Student: The target is a SpoVG family protein from Clostridia, possibly just one domain of it, and the binder is a nanobody.

Target sequence: MRVTKVDVTIPSSGYYLGYVSLVLDNAYTLNGVRITRRADGGLQVLYPHLAEREGKRRQIFAFKPMNPIAHKRIEQAVLSAYKEELRKAGSTSGF

Starting nanobody: QVQLVESGGGSVQAGGSLRLSCAASGYTFNFLFMAWFRQAPGKGDERVAVISVLLGVANYADSVKGRFTISQDNAKNTVYLQMNSLKPEDTALYYCASGRSARSRGSFVNWGQGTQVTVSS

Structure prediction before any mutation:
Amino acid sequence: MRVTKVDVTIPSSGYYLGYVSLVLDNAYTLNGVRITRRADGGLQVLYPHLAEREGKRRQIFAFKPMNPIAHKRIEQAVLSAYKEELRKAGSTSGF
Amino acid sequence: QVQLVESGGGSVQAGGSLRLSCAASGYTFNFLFMAWFRQAPGKGDERVAVISVLLGVANYADSVKGRFTISQDNAKNTVYLQMNSLKPEDTALYYCASGRSARSRGSFVNWGQGTQVTVSS
């Protein structure tokens, strides 16, 4: 399974630092991937959840990698695209 | 929700140095860029320097490249502007801003009140 496209949106406000959509094998779109900041200041990739019953804290993932290789592949693609979007967002000349 | 407070301004002779500080407080988790702007009398704002908080990558206006350095201390939620080889044309109100993007002035949503820098010849 290959990540064939990554689309990143940096929101202007709110808890999440990024919203991400992926295309897998040029065939499937994965939406609802998000980026947050960990307590150590690094970045974390969050996978989409299905709605849970009201009042429950646990959530069921709509999609998540099942092994370390799949996890690393998606995480590397997402974070690489996110960091590139940050570089673009910071490179605009002054006002 | 986020407050920015500048300090370190003052008067200095041309060729001198100053270091400005911008201390952030409140919900600092929410922004990705910190920037220094300046405004001289009768002129519009100029973005002097910007840093990506996550990448540590800095960008500078051409007018200050090689003389000014932006840096950060994440433990104190503070960014600095080291200003060396100051010129009279650097005289301005210097203020910091924070935001989720640095693409335009409107991308900065938190603003400090500013600290005056005066460079005499």

Where do they meet?

Tutor: The site spans the target's helix from Tyr82 to Gly90, strand residues including Leu17, Arg37 and Leu43, a loop from Ile10 to Tyr16, and the tail ending in Phe95. Numbering is sequential along each chain, with no antibody scheme. All structures and binding effects here come from prediction rather than measurement.

Student: What happens with isoleucine in place of Phe31, in the binder's CDR1?

Tutor: That candidate is predicted to bind more tightly and becomes the best design so far. The phenylalanine only grazes the target's Arg37, whereas Ile31 hydrogen-bonds to it through its backbone. The smaller side chain may let the loop settle, although the binder's Leu32 loses contact with the target's Leu17.

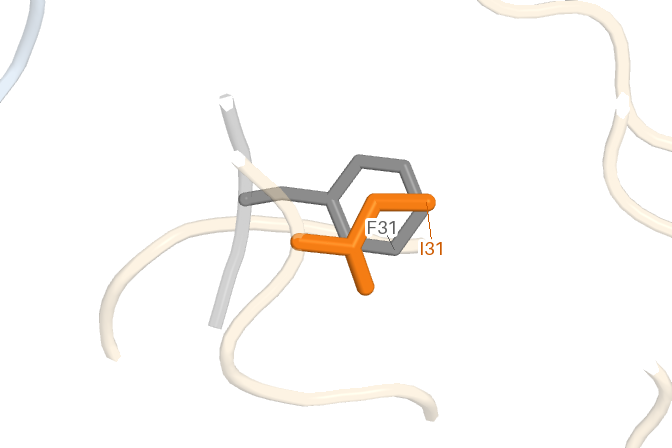
Isoleucine in place of Phe31, with no target residue close enough to draw; close-ups show the old side chain gray, the new one orange and target residues blue. These views use one predicted model apiece and draw its polar contacts as dashes; a bond that most other predictions lack is treated as absent in the text.

Student: Building on that, what about aspartate in place of Phe29, also in CDR1?

Tutor: The predicted effect is negative, so Phe29 stays. Its ring lies against the target's Arg37, while aspartate makes a backbone hydrogen bond there instead. The binder's Asn59 gains contacts, but Ile31, Arg100 and Ala102 lose hydrogen bonds, suggesting a wider shift in fit.

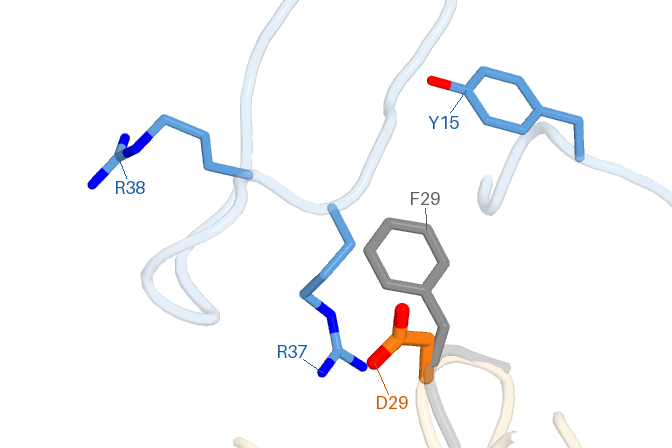
Aspartate in place of Phe29, with target residues Tyr15, Arg37 and Arg38.

Student: And proline in place of Leu55, in CDR2?

Tutor: It is predicted to bind far more weakly. Leucine rests on Lys83, Leu86 and Arg87 of the target helix, and with proline no reliable binding arrangement emerges. Proline probably gives up that nonpolar reach while also constraining the loop.

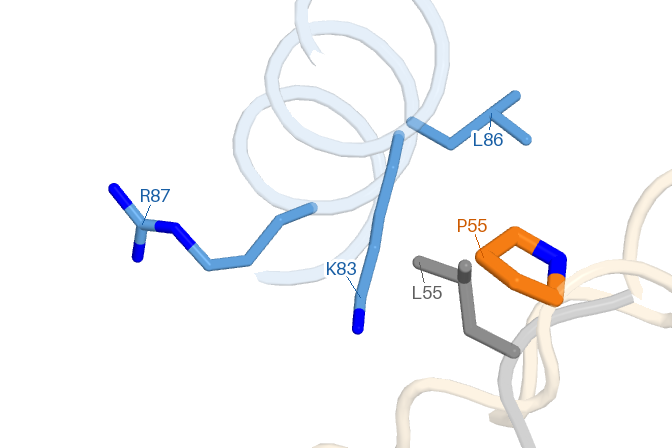
Proline in place of Leu55, with target residues Lys83, Leu86 and Arg87.

Student: How does isoleucine in place of Val50, in the same CDR, fare?

Tutor: Weaker binding is predicted. Valine has no consistent target contact, and isoleucine just brushes the target's Gly90. Meanwhile the binder's Leu32 leaves the target's Leu86, and Ala102 and Arg103 lose their backbone hydrogen bonds to the target's Ala89. The extra bulk may nudge the helix away.

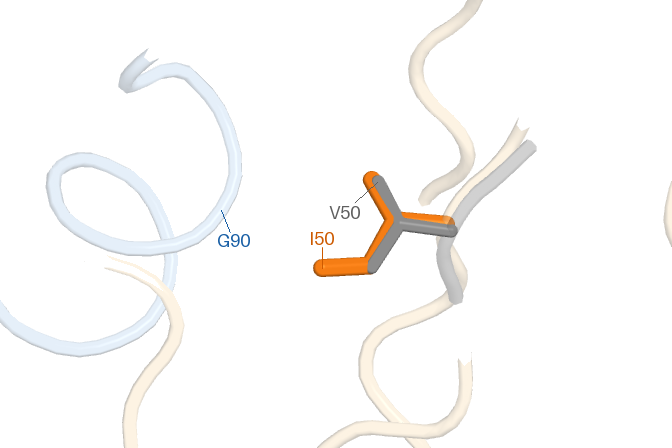
Isoleucine in place of Val50, with target residue Gly90.

Student: What about lysine in place of Leu54, in CDR2?

Tutor: The predicted effect is strongly negative. Leucine nestles among the target's Arg37, Leu43 and Leu86, and the lysine candidate has no convincing placement on the target. A positive charge is likely unwelcome between leucines and beside an arginine.

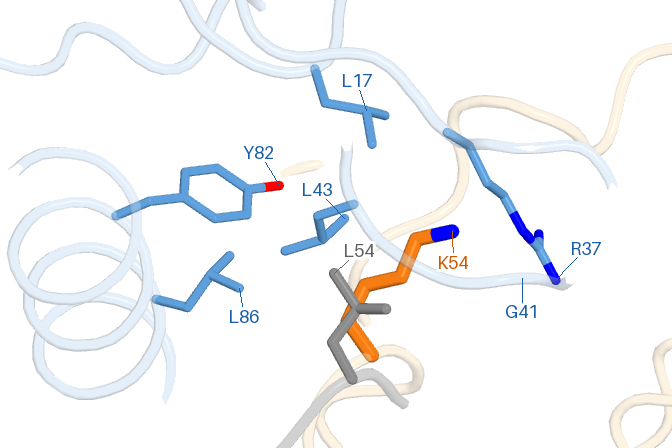
Lysine in place of Leu54, with target residues including Arg37, Leu43 and Leu86.

Student: In CDR3, what does phenylalanine in place of Arg100 do?

Tutor: That candidate is expected to bind much more weakly. Arginine hydrogen-bonds to the target backbone at Pro11, Gly14 and Tyr16 and lies along Ser12 and Ser13. A phenyl ring cannot donate those bonds, which may be why no dependable complex is predicted.

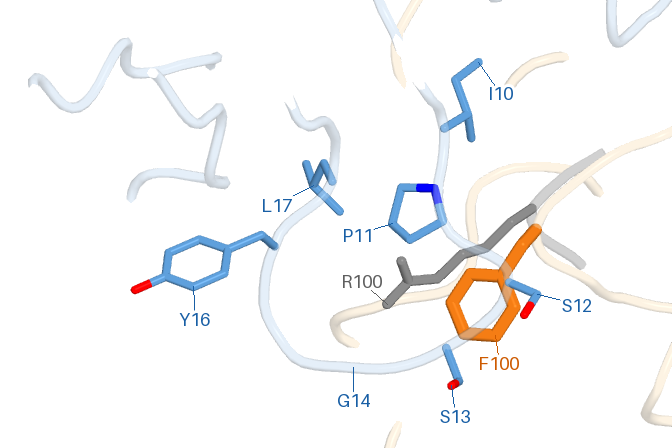
Phenylalanine in place of Arg100, with the target stretch from Ile10 to Gly14, Tyr16 and Leu17.

Student: And phenylalanine in place of Arg105, further along CDR3?

Tutor: It is predicted to bind more weakly, so Arg105 stays. Both side chains lie against the target's Phe95. Pairing aromatic rings sounds attractive, but arginine's flat, charged end can also stack on a ring and may suit this spot better.

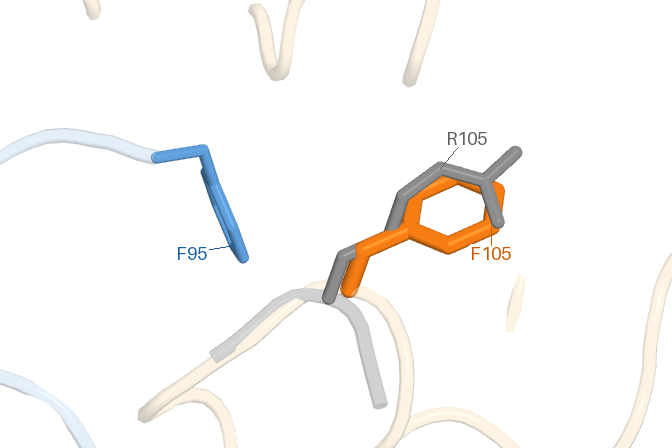
Phenylalanine in place of Arg105, with target residue Phe95.

Student: Next door, what about glycine in place of Ser104?

Tutor: Here the predicted effect is negative. Either residue makes only glancing contact with the target's Phe95, so the contacts do not explain it. Glycine might make CDR3 too flexible.

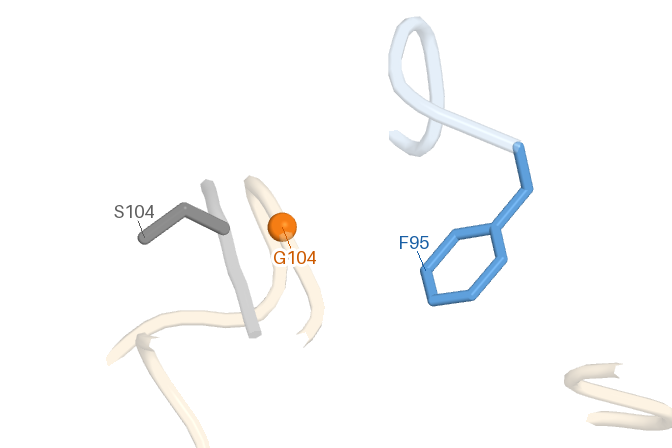
Glycine in place of Ser104, with target residue Phe95.

Student: What comes of aspartate in place of Phe33, in CDR1?

Tutor: Much weaker binding is predicted. The ring covers Leu86, Ala89 and Gly90 on the target helix, and with aspartate the binder finds no credible position. That largely nonpolar surface presumably offers a buried carboxylate nothing to make up for lost water.

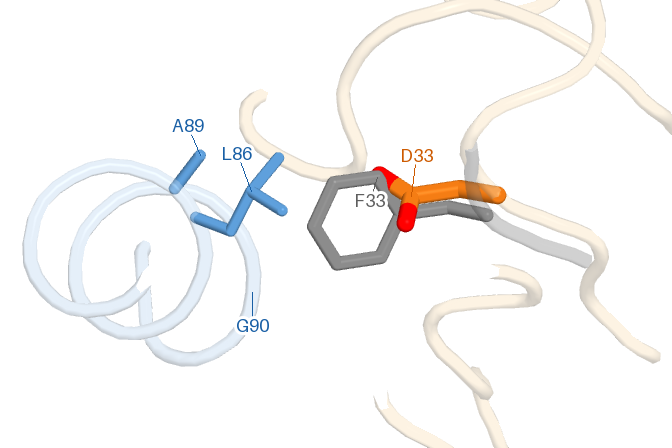
Aspartate in place of Phe33, with target residues Leu86, Ala89 and Gly90.

Student: And serine in place of Asn30, in the same loop?

Tutor: The predicted effect is positive, making this the best design so far, with Ser30 joining Ile31. Asparagine lightly touches the target's Gly14 and Leu17, and serine only Leu17. No new contact accounts for the gain, though a smaller residue may fit this edge more easily.

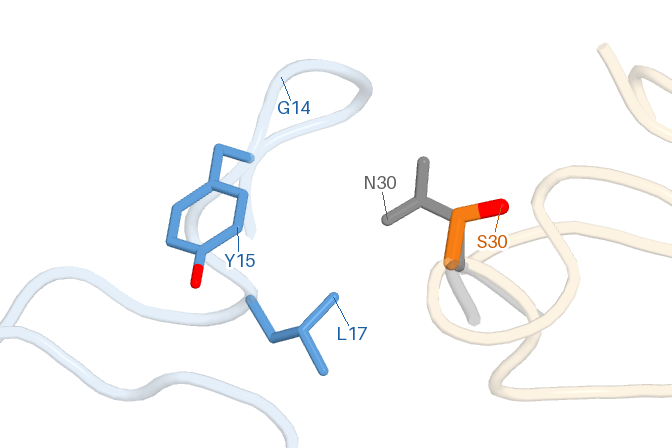
Serine in place of Asn30, with target residues Gly14, Tyr15 and Leu17.

Student: What about isoleucine in place of Ser101, in CDR3?

Tutor: This candidate is predicted to bind far more weakly. Isoleucine presses on the target's Ala89, which serine merely skims. However, the binder's Arg100 loses a hydrogen bond to the target's Ser13 backbone, and Arg103 stops resting on Ala89. The added bulk seems to disturb both neighbours.

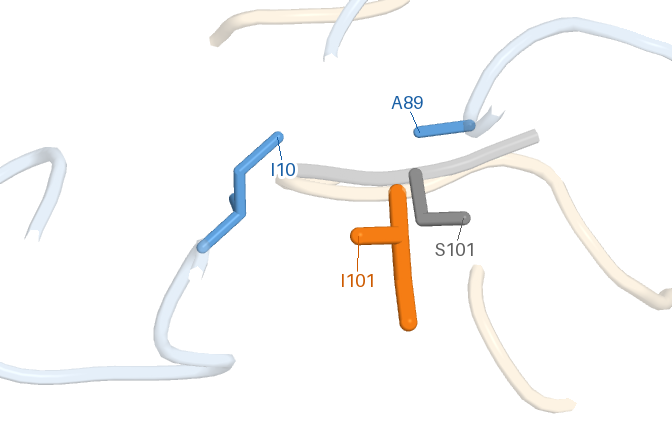
Isoleucine in place of Ser101, with target residues Ile10 and Ala89.

Student: How about tryptophan in place of Arg100?

Tutor: The predicted effect is strongly negative. Arginine at this stage bonds to the target backbone at Pro11, Ser13, Gly14 and Tyr16, while tryptophan yields no trustworthy bound structure. Its rigid ring, with a lone donor, probably cannot replace arginine's fan of donors.

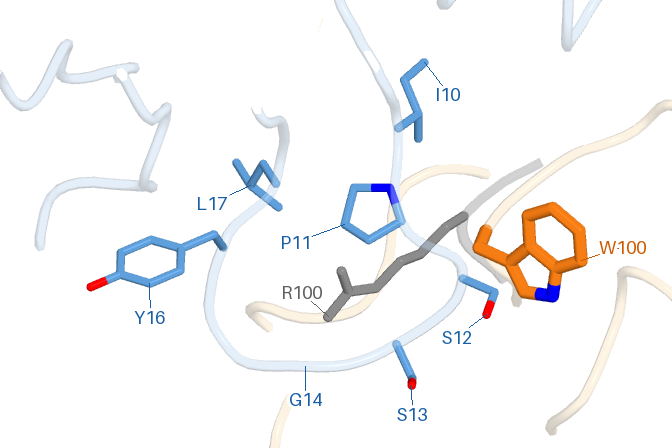
Tryptophan in place of Arg100, with the target stretch from Ile10 to Gly14, Tyr16 and Leu17.

Student: And isoleucine in place of Leu54?

Tutor: Tighter binding is predicted, so Ile54 is carried into the best design so far. Both residues contact the target's Arg37, Leu43 and Leu86, so no new partner explains the gain. Isoleucine keeps the nonpolar character, and its different branching may fill the space more snugly.

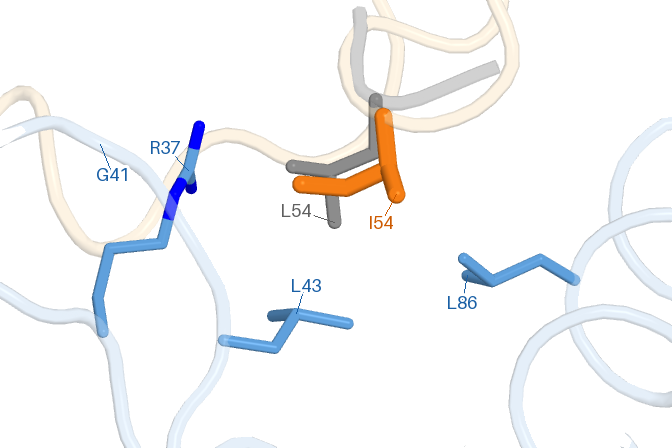
Isoleucine in place of Leu54, with target residues Arg37, Gly41, Leu43 and Leu86.

Student: What does asparagine in place of Arg100 give?

Tutor: It is predicted to bind much more weakly. Asparagine bonds to the target backbone at Pro11 and Ser12, but misses arginine's bonds to Ser13, Gly14 and Tyr16. The binder's Phe29 also loses its hydrogen bond to the target's Arg37 and its contact with Ala39. Taken with the aromatic substitutions, this suggests the loop needs arginine's reach and donors together.

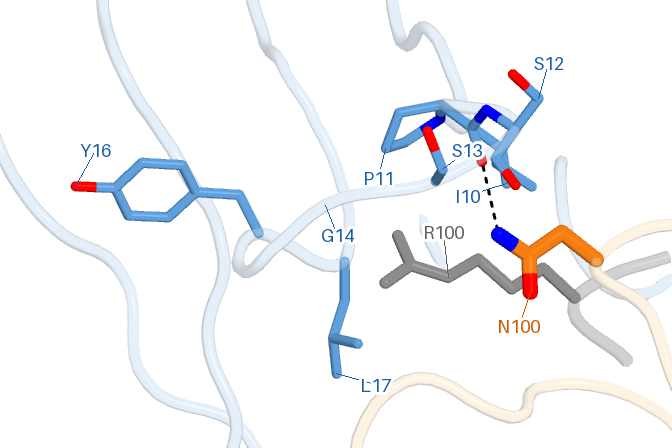
Asparagine in place of Arg100, with the target stretch from Ile10 to Gly14, Tyr16 and Leu17.

Student: What about serine in place of Ile54?

Tutor: A large loss of affinity is predicted. Serine hydrogen-bonds to the target's Arg37 and still touches Leu43, but gives up isoleucine's packing against Arg37 and Leu86. The binder's Leu32 regains the target's Leu17, apparently without compensating. As with lysine, a polar group seems a poor exchange for nonpolar bulk here.

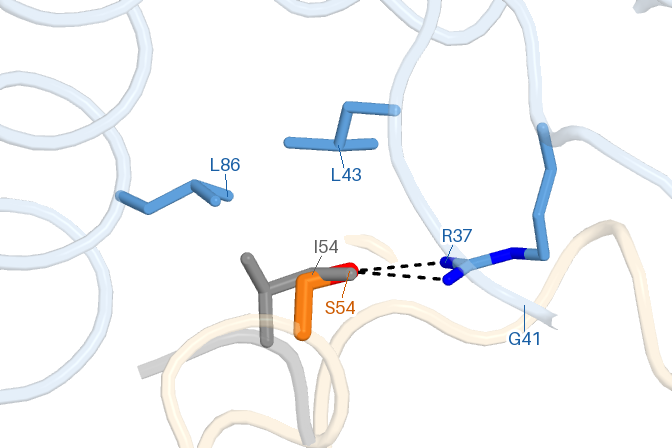
Serine in place of Ile54, with target residues Arg37, Gly41, Leu43 and Leu86.

Student: With Ser30 and Ile54 now present, what does aspartate in place of Phe29 do?

Tutor: Predicted binding is essentially unchanged, and Phe29 is kept. Both residues now touch the target's Arg37 and bond to it through their backbone. Aspartate drops the contact with the target's Ala39, and the binder's Arg103 leaves the target's Lys88. The hydrogen bonds lost earlier are not lost here, so this substitution's cost appears to depend on its surroundings.

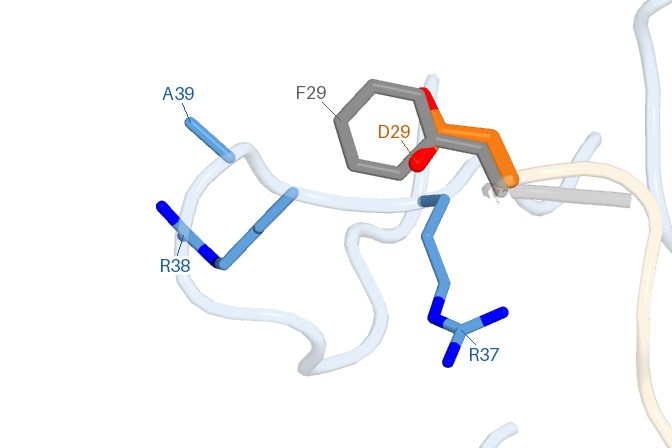
Aspartate in place of Phe29, with target residues Arg37, Arg38 and Ala39.

Student: And serine in place of Arg105?

Tutor: The predicted effect is negative. Arginine leans on the target's Phe95, while serine has no lasting target contact. Since phenylalanine keeps that contact and also falls short, arginine's charge or shape probably matters along with its reach.

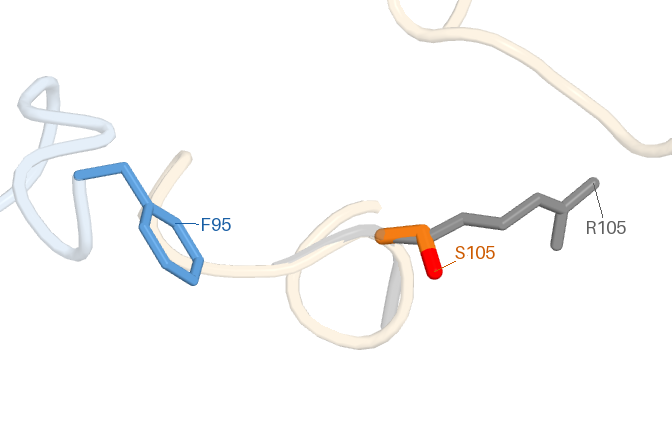
Serine in place of Arg105, with target residue Phe95.

Student: What about serine in place of Asn59, in CDR2?

Tutor: The predicted effect is about neutral, and Asn59 remains. Asparagine hydrogen-bonds to the target's Gly90 backbone, whereas serine makes no persistent contact. That bond seems to add little, perhaps because water can take its place.

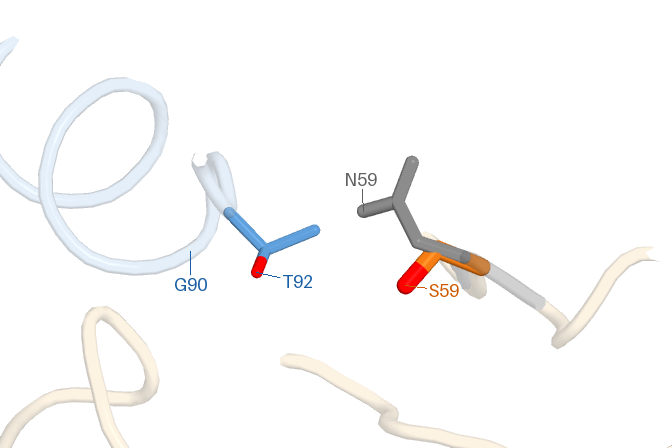
Serine in place of Asn59, with target residues Gly90 and Thr92.

Student: How does proline in place of Ile31 fare?

Tutor: That candidate is predicted to bind more weakly, so Ile31 stays. The backbone hydrogen bond to the target's Arg37 disappears. The binder's Phe29 also leaves the target's Arg37 and Ala39 for Gly14 and Tyr15, while Leu32 picks up the target's Leu17. Proline, rigid and lacking a backbone NH, likely reshapes CDR1.

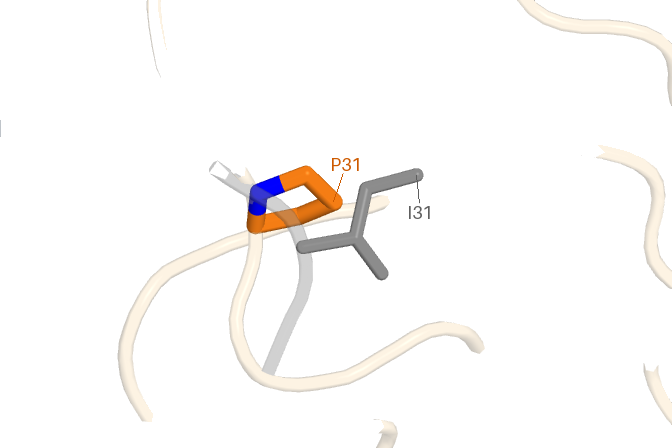
Proline in place of Ile31, with no target residue close enough to draw.

Student: Which design is best overall?

Tutor: The one with serine in place of Asn30, isoleucine in place of Phe31 and isoleucine in place of Leu54. It is predicted to bind far more tightly than the starting nanobody, and its interface is modelled with confidence.

Final nanobody: QVQLVESGGGSVQAGGSLRLSCAASGYTFSILFMAWFRQAPGKGDERVAVISVILGVANYADSVKGRFTISQDNAKNTVYLQMNSLKPEDTALYYCASGRSARSRGSFVNWGQGTQVTVSS

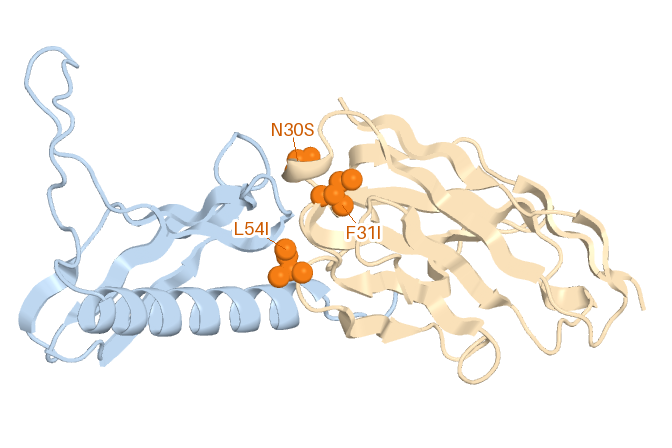
The whole final complex, with the target pale blue, the binder pale orange and the side chains that differ from the start as orange spheres.

Student: So what does this target want from a binder?

Tutor: The predictions favor nonpolar cover for the target's helix and adjoining strands: the binder's Phe33 over Leu86, Ala89 and Gly90, Leu55 along Lys83, Leu86 and Arg87, and Ile54 among Arg37, Leu43 and Leu86. They favor arginine at binder position 100, bonding to the backbone of the target loop from Pro11 to Tyr16, and at 105, against the target's Phe95.

Around those anchors, they favor serine at binder position 30 and isoleucine at 31, in a CDR1 whose backbone bonds to the target's Arg37. Keeping Val50 and Ser101 compact appears to protect CDR3's hold on the target's Ala89. Position 59 tolerates serine, and 29 tolerates aspartate in the later setting only.

They argue against charge at binder positions 33 and 54, serine at 54, proline at 31 or 55, glycine at 104, extra bulk at 50 or 101, and trading away either Arg100 or Arg105.